# Mutating an antibody Fv against a Thermaceae DUF3168 domain-containing protein

The target is a DUF3168 domain-containing protein from Thermaceae.

Target sequence: MASLQAAALRQFYAALETYPPLVALTGHVPGATSLGAGARIIGDSVRLRPHPIPGVVLGLGNRNQGGKATTHEALRDWEISLLVWAEDVFQAAEIAEAVEDFCSLARWETGPVRQAQWVSSQQMELSQDQEYISVLITVRLRIA

Starting Fv, with each chain numbered sequentially: VH: QITLKESGPTLVKPTQTLTLTCTVSGFSLSKYIIHWIRQPPGKALEWLGVIYTKRFRAYNAAFMSRLTITKDNSKNQVVLTMNNMDPVDTATYYCARENFAIKGLDYWGQGTLVTVSS VL: DIQMTQSPSSLSASVGDRVTITCKASQDIRSYLAWYQQKPGKAPKLLIYDASSRYTGVPDRFSGSGYGTDFTFTISSLQPEDIATYFCQQTSASTSTFGQGTKLEIK

Backbone model:
């Protein structure tokens, strides 16, 4: 059976990578799948080296059962992660805010995603050698 | 129920600034995207600009030097300001709602004709 | 800005005819194209989004196809109420662009 989780990720990614404020802030070319083609919003689990800076990488998270249908599928909550890479704190803040705004504006009228809720944005600790900013964004998907 | 309505002056003189207000009802302005479009009499639709959030706006390059779009979610209003009007700017001005899930303008205002002449 | 070239600019056809209108984008816009119908004195109405998906309530005689740069809008059997001007719109970028329109008349 096709994975509901994979379908939901594809739907969320397709909406995210075409959101114009985020596209503008990252320089992403919608539909691109490699750094050379202009990918800056990355939806697969392949680790790119170097990371896109600025850029956003979609990651897996925890899946939780969020509700119950009386005779059909239960709604499921699934926290996913977005890792933001930025040149400085101001760029990182703008990208993180654009992701938060995206969650508010996106409409899920079809497909497996029923809701995408921004949960948190947290700057990651830097190593001594790190010359960029990382922000971990947690988004809760409700899927069915 | 879902409505958008353009309001403002119907006649302006050359060099004046046009201010149009799009008032929405039946949906939350914080959850939908508003575009401005115009149509000179008998001519094609011309996209002017969009406001996604209070922090992000995009404009047609031909108009960006004299065009400003702002919004006030608490008043359910999106405001278009266009400086230095010229008779060639005579057109019907529309606001329209984008449903981002489909990337289409699913609801339009009725439009307001703005005439620019001496 | 992405240019949208729509053809033909005007078209006459008989009731029952198959009508085809095209749009060409100046660069790859994948499937992010919408089609609108506008009757005289009225605001446009959304017919097709995402190149080929019919909006709610749109009759099935209206269809769209295409991907990349070349797009087609079709009315399979023209009806008298389909007299209108038709526009395409690219929706792939932060800015947007309409085609110049196709005025459709009944013979």
């Amino acid at each position: 059976m096709a994975s509901l989780q994979a379908a939901a990720l594809r739907q969320f990614y397709a909406a995210l990578e075409t959101y114009p404020p985020l596209v503008a802030l990252t320089g992403h070319v919608p539909g691109a799948t490699s750094l050379g083609a202009g990918a800056r919003i990355i939806g697969d689990s392949v680790r790119l080296r170097p990371h896109p800076i600025p850029g956003v990488v979609l990651g897996l998270g925890n899946r939780n059962q969020g509700g119950k249908a009386t005779t059909h599928e239960a709604l499921r909550d699934w926290e996913i992660s977005l890792l933001v890479w930025a040149e400085d704190v101001f760029q990182a803040a703008e990208i993180a805010e654009a992701v938060e705004d995206f969650c508010s504006l996106a409409r899920w009228e079809t497909g497996p995603v029923r809701q995408a809720q921004w949960v948190s944005s947290q700057q990651m600790e830097l190593s001594q050698d790190q010359e960029y900013i990382s922000v971990l964004i947690t988004v809760r998907l409700r899927i069915a | 129920q879902i409505t958008l309505k353009e309001s403002g002056p119907t006649l302006v003189k050359p060099t004046q600034t046009l201010t149009l207000t799009c008032t929405v009802s039946g949906f939350s302005l914080s959850k939908y995207i508003i575009h401005w479009i115009r149509q000179p009499p008998g001519k094609a639709l011309e996209w002017l600009g969009v406001i996604y959030t209070k922090r992000f706006r995009a404009y047609n390059a031909a108009f960006m030097s004299r065009l400003t779009i702002t919004k006030d979610n608490s008043k359910n209003q999106v405001v278009l300001t266009m400086n230095n009007m010229d008779p060639v700017d005579t057109a019907t001005y529309y606001c329209a709602r984008e449903n981002f899930a489909i990337k289409g303008l699913d609801y339009w205002g009725q439009g307001t004709l703005v005439t620019v002449s001496s | 800005d992405i240019q949208m070239t729509q053809s033909p600019s005007s078209l006459s056809a008989s009731v029952g005819d198959r009508v085809t209108i095209t749009c060409k984008a100046s660069q790859d816009i994948r499937s992010y194209l919408a089609w609108y119908q506008q009757k005289p004195g009225k605001a446009p109405k959304l017919l097709i989004y995402d190149a080929s998906s019919r909006y709610t309530g749109v009759p099935d005689r209206f269809s769209g196809s295409g991907y990349g740069t070349d797009f087609t809008f079709t009315i399979s059997s023209l009806q008298p109420e389909d007299i209108a001007t038709y526009f395409c719109q690219q929706t792939s970028a932060s800015t947007s662009t309409f085609g110049q329109g196709t005025k459709l008349e009944i013979k």

All structures and binding outcomes here are computed predictions, not measurements.

## Heavy Y52E

Problem: Heavy Y52, in CDR-H2, rests against target P20 and P21. What happens when it becomes glutamate?

Solution: The variant ranks far worse, and the model cannot place it reliably. A charged carboxylate is probably a poor substitute for a ring against nonpolar prolines. The starting design remains the parent sequence.

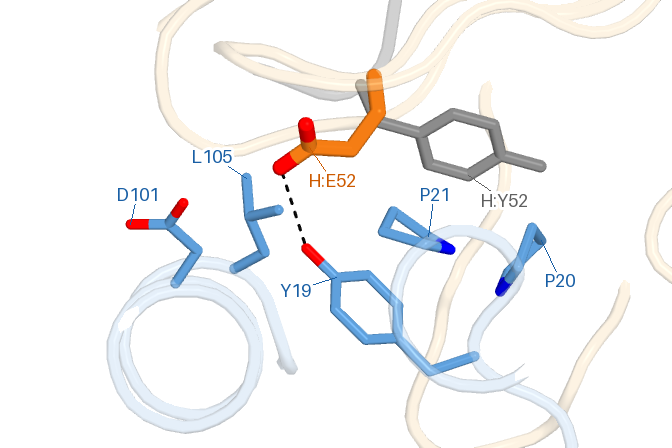
Heavy Y52E near target P20 and P21, with the old side chain gray, the new one orange and target residues blue. Each close-up shows one of several predicted models, with close polar atoms joined by dashes; only those that persist from model to model count as bonds in the text.

## Heavy A101T

Problem: Heavy A101, in CDR-H3, touches target R107. How does threonine compare?

Solution: Predicted affinity rises, and A101T joins the parent sequence. Threonine contacts target A106, R107 and W108 and hydrogen-bonds to the R107 backbone. Its small, branched, polar side chain seems to fill space while satisfying an exposed backbone group.

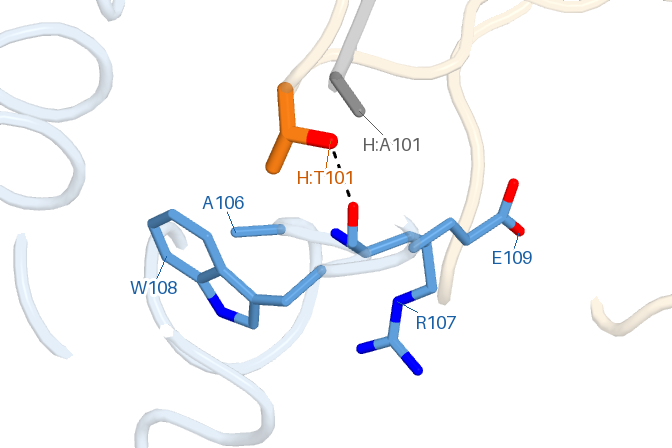
Heavy A101T beside target A106, R107, W108 and E109.

## Heavy N99E

Problem: Heavy N99, in CDR-H3, hydrogen-bonds to target E109. What does glutamate do here?

Solution: The modelled interface deteriorates, so asparagine stays. Glutamate reaches target R107, but puts a negative charge beside E109, likely turning a hydrogen bond into repulsion. Heavy T101 also loses target W108, although heavy R55 gains a salt bridge to target D101.

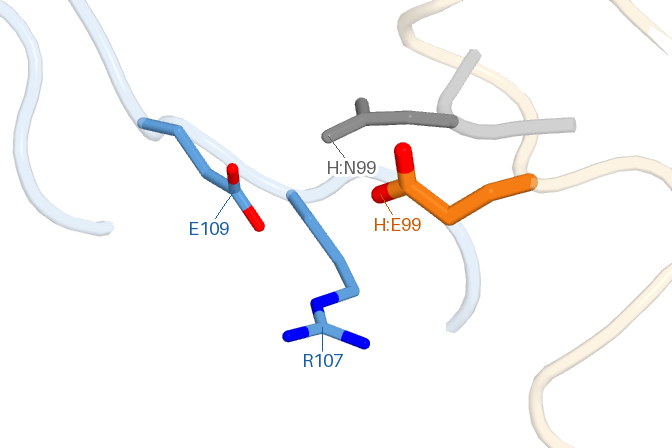
Heavy N99E with target R107 and E109.

## Heavy F100L and I102M

Problem: In CDR-H3, heavy F100 sits against target Y19, P20 and F102, while heavy I102 grazes target T110. How do leucine and methionine, respectively, fare?

Solution: The pair ranks better, and both mutations are kept. Leucine retains target Y19 and F102 and trades P20 for L105 and A106, while methionine only brushes target E109 and T110. Leucine may fit this hydrophobic patch more closely, but neither mutation is tested alone, so the credit cannot be assigned.

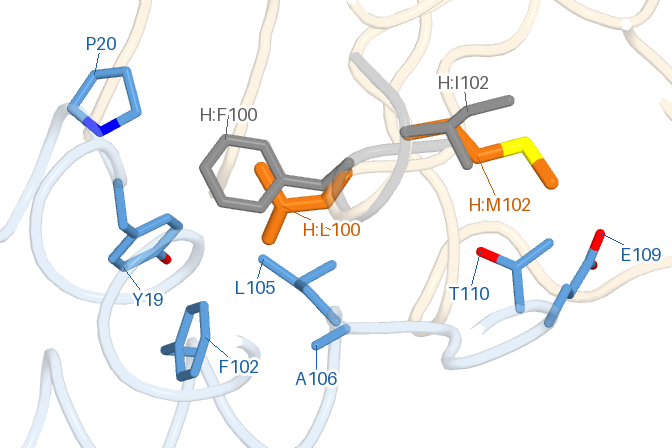
Heavy F100L and I102M among target Y19, P20, F102, L105, A106, E109 and T110.

## Heavy F56M

Problem: Heavy F56, in CDR-H2, covers target P20, P21 and A24. What follows from a change to methionine?

Solution: By the model, this variant is less likely to bind, and it is dropped. Methionine keeps the prolines but misses target A24, and heavy T53 loses target D101. A flexible chain probably covers this surface less well than a broad ring.

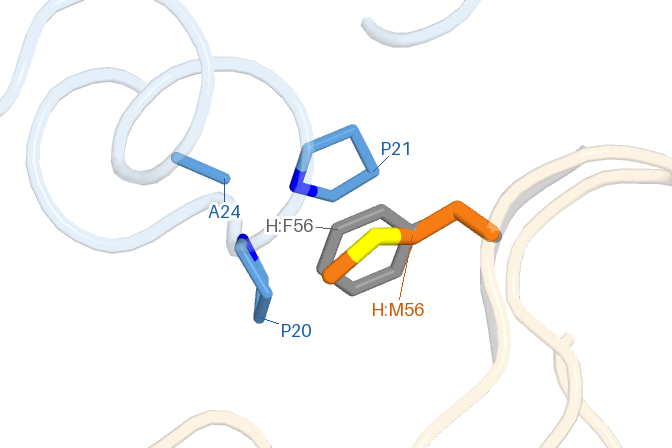
Heavy F56M against target P20, P21 and A24.

## Heavy K103Y

Problem: Heavy K103, in CDR-H3, lies along target T18 and hydrogen-bonds to it. What is the effect of tyrosine?

Solution: Predicted affinity falls sharply, so lysine stays. Tyrosine still touches and hydrogen-bonds to target T18, and even adds a bond to the target A14 backbone. These contacts do not explain the loss.

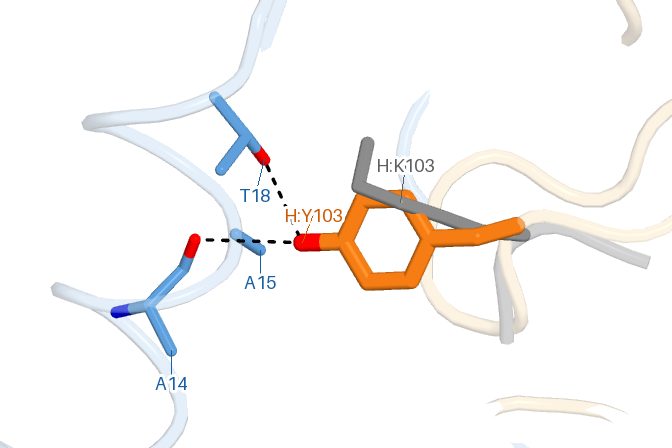
Heavy K103Y with target A14, A15 and T18.

## Heavy R55N

Problem: Heavy R55, in CDR-H2, forms a salt bridge with target E97. How does asparagine perform?

Solution: It ranks far worse than the parent sequence and is discarded. No dependable binding geometry emerges. Short, neutral asparagine presumably lacks the reach and charge to pair with target E97.

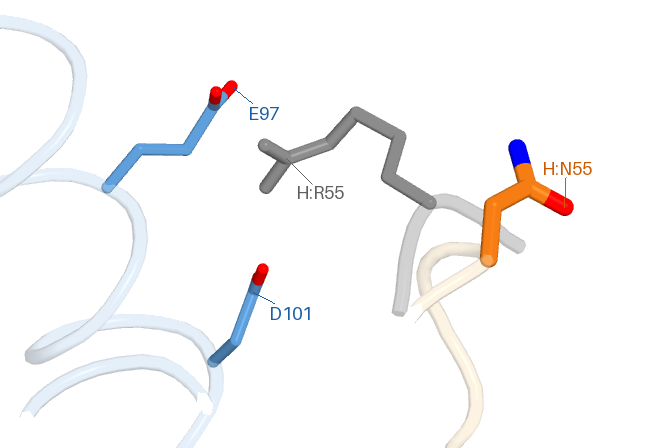
Heavy R55N near target E97 and D101.

## Heavy F56L and light Y49K

Problem: Heavy F56 covers target P20, P21 and A24, while light Y49, in the framework, skims target T110. What if they become leucine and lysine, respectively?

Solution: Together they are expected to reduce affinity greatly, and neither is kept. The model finds no convincing arrangement for the complex. Losing the heavy F56 ring may contribute, as F56M suggests, but the light mutation could matter too.

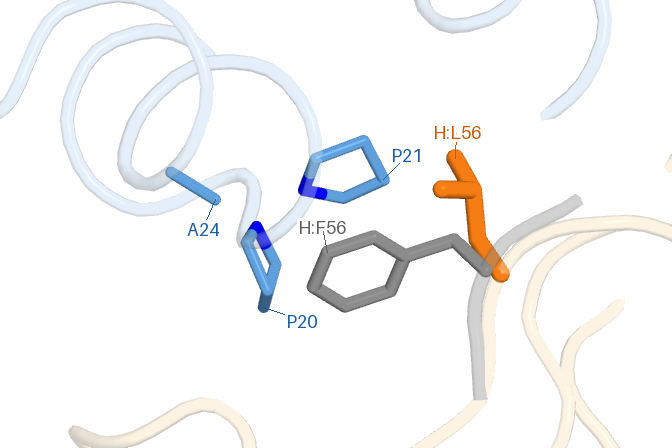
Heavy F56L, overlaid on the earlier design's pose, with target P20, P21 and A24.

## Heavy R97K and light Y32K

Problem: Heavy R97, in CDR-H3, has marginal contact with target E109, and light Y32, in CDR-L1, leans on target T18. What does lysine at both positions do?

Solution: The variant ranks far worse, leaving the parent sequence unchanged. Its placement on the target is uncertain. Removing the ring beside target T18 is a plausible cause, though the two effects cannot be separated.

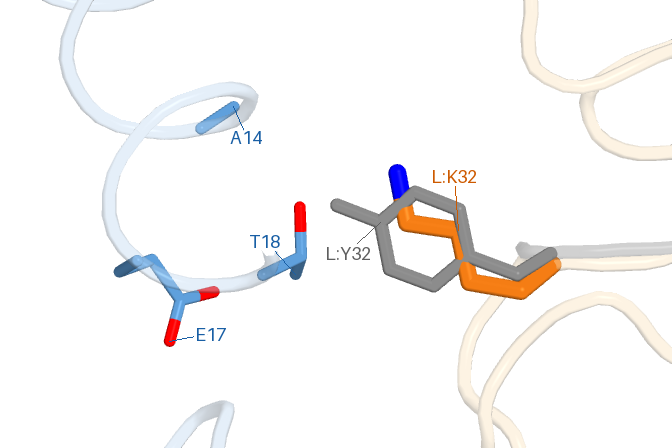
Light Y32K, overlaid on the earlier design's pose, with target A14, E17 and T18.

## Heavy T53L

Problem: Heavy T53, in CDR-H2, touches target D101. How does the interface respond to leucine?

Solution: The modelled interface deteriorates, and threonine is retained. Leucine keeps target D101 and adds L105. Heavy K54 now forms salt bridges with target E97 and D101, but heavy R55 loses its bridge to E97, and heavy Y32 loses a hydrogen bond to target E109. The added bulk may shift the loop unfavorably.

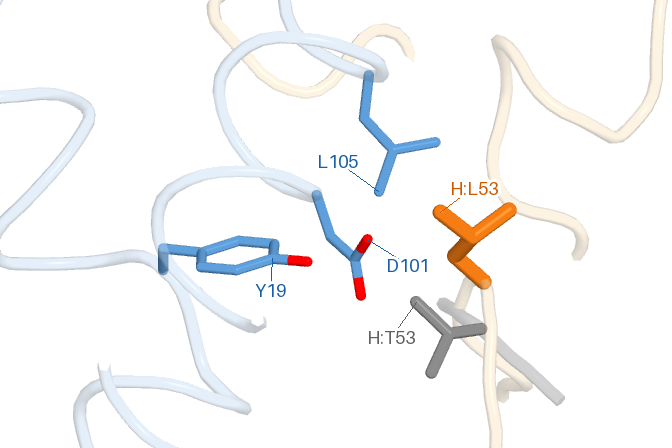
Heavy T53L with target Y19, D101 and L105.

## Heavy Y52F

Problem: Heavy Y52 lies against target P20 and P21. What happens with phenylalanine, the same ring without the hydroxyl?

Solution: Predicted affinity falls, so tyrosine stays. The ring now meets target Y19, P21 and L105, leaving P20. Contacts form elsewhere, but others disappear, including the bridge from heavy R55 to target E97. The hydroxyl may help position the ring and its loop.

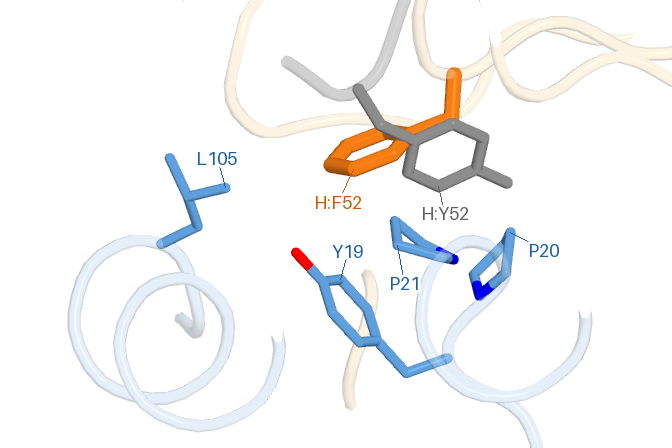
Heavy Y52F among target Y19, P20, P21 and L105.

## Light S94D

Problem: Light S94, in CDR-L3, contacts target P20. What does aspartate bring?

Solution: The ranking is about the same, and the parent sequence keeps serine. Aspartate still touches target P20, while heavy Y32 loses its hydrogen bond to target E109. This position appears to tolerate either small polar residue.

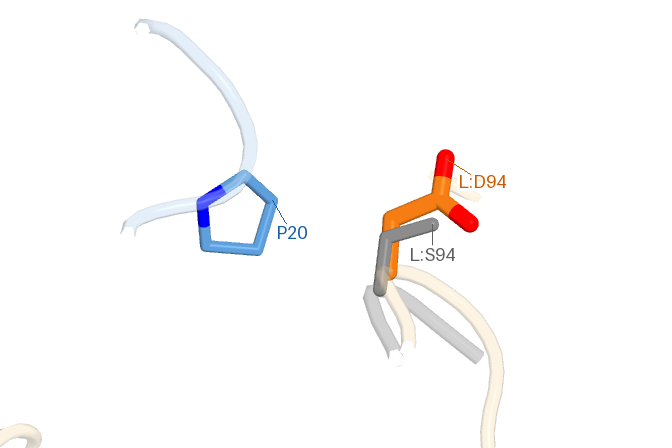
Light S94D beside target P20.

## Heavy K31N

Problem: Heavy K31, in CDR-H1, lies against target R107, which is also positively charged. How does asparagine fare?

Solution: The mutation is expected to enhance affinity and is carried forward. Asparagine preserves contact with target R107 and hydrogen-bonds to the target S104 backbone. Relief of charge repulsion and the new bond probably both help.

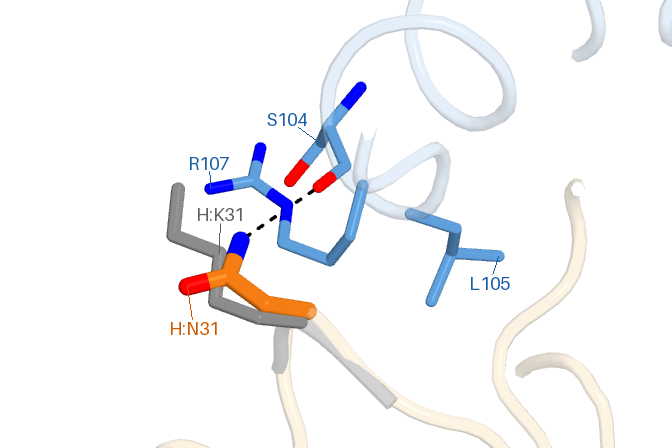
Heavy K31N with target S104, L105 and R107.

## Heavy K103S

Problem: Heavy K103 rests on target T18, hydrogen-bonding to both its side chain and backbone. What happens with serine?

Solution: The model finds this variant far less likely to bind, and it is set aside. Serine makes no consistent target contact, probably because it is too short. Heavy M102 also loses target E109, and light R30 loses target G31.

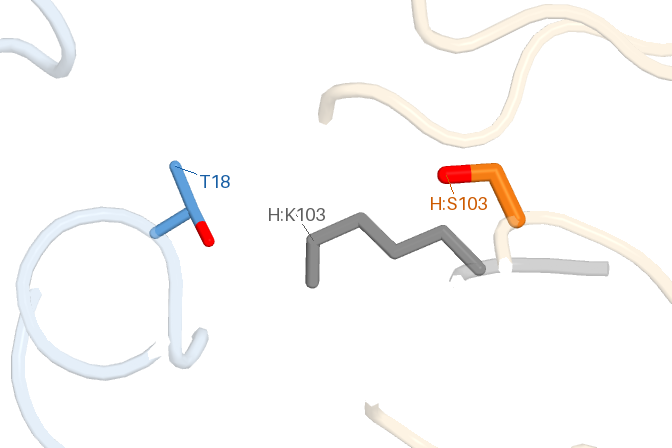
Heavy K103S near target T18.

## Heavy T53K

Problem: Heavy T53 sits against the acidic target D101. What is the result of placing lysine there?

Solution: The variant ranks worse and is not adopted. Lysine touches target D101 and L105 and hydrogen-bonds to S104, but heavy S30 and N31 lose their own bonds to that serine. Heavy K54 again replaces heavy R55 at target E97. As with leucine, a larger residue seems to disturb its neighbors.

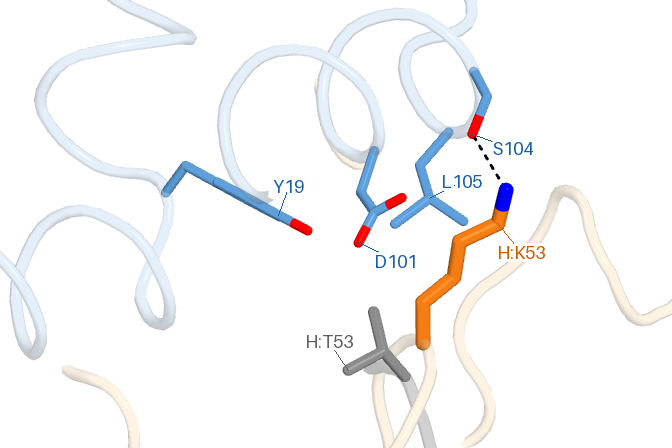
Heavy T53K with target Y19, D101, S104 and L105.

## The final design

The best design carries heavy K31N, F100L, A101T and I102M. It ranks far better than the start, and its interface is predicted with confidence.

Final sequence: VH: QITLKESGPTLVKPTQTLTLTCTVSGFSLSNYIIHWIRQPPGKALEWLGVIYTKRFRAYNAAFMSRLTITKDNSKNQVVLTMNNMDPVDTATYYCARENLTMKGLDYWGQGTLVTVSS VL: DIQMTQSPSSLSASVGDRVTITCKASQDIRSYLAWYQQKPGKAPKLLIYDASSRYTGVPDRFSGSGYGTDFTFTISSLQPEDIATYFCQQTSASTSTFGQGTKLEIK

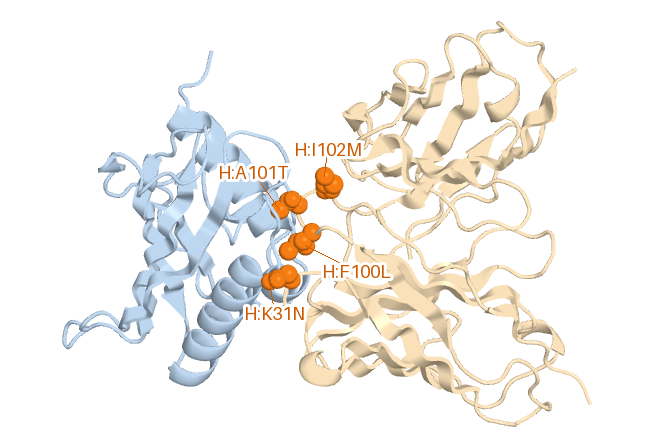
The final complex, with the target pale blue, the binder pale orange and side chains that differ from the start as orange spheres.

## What this target wants from a binder

The predictions favor aromatic cover for target P20 and P21, with tyrosine at heavy 52 and phenylalanine at heavy 56. A hydrophobic residue at heavy 100 meets the patch around target Y19 and F102, where leucine is favored in combination with heavy M102.

Around these, the model prefers specific polar partners: heavy R55 for target E97, heavy K103 for target T18 and heavy N99 for target E109. Small neutral residues, heavy N31 and T101, bond to the target backbone at S104 and R107. Light R30 pairs with target E17 and light Y32 rests on target T18, while light 94 accepts serine or aspartate.

The predictions argue against like charges beside target R107 or E109, larger residues at heavy 53, and replacing heavy Y52, R55, F56 or K103. A mutation that adds contacts can still rank worse, so check what its neighbors lose.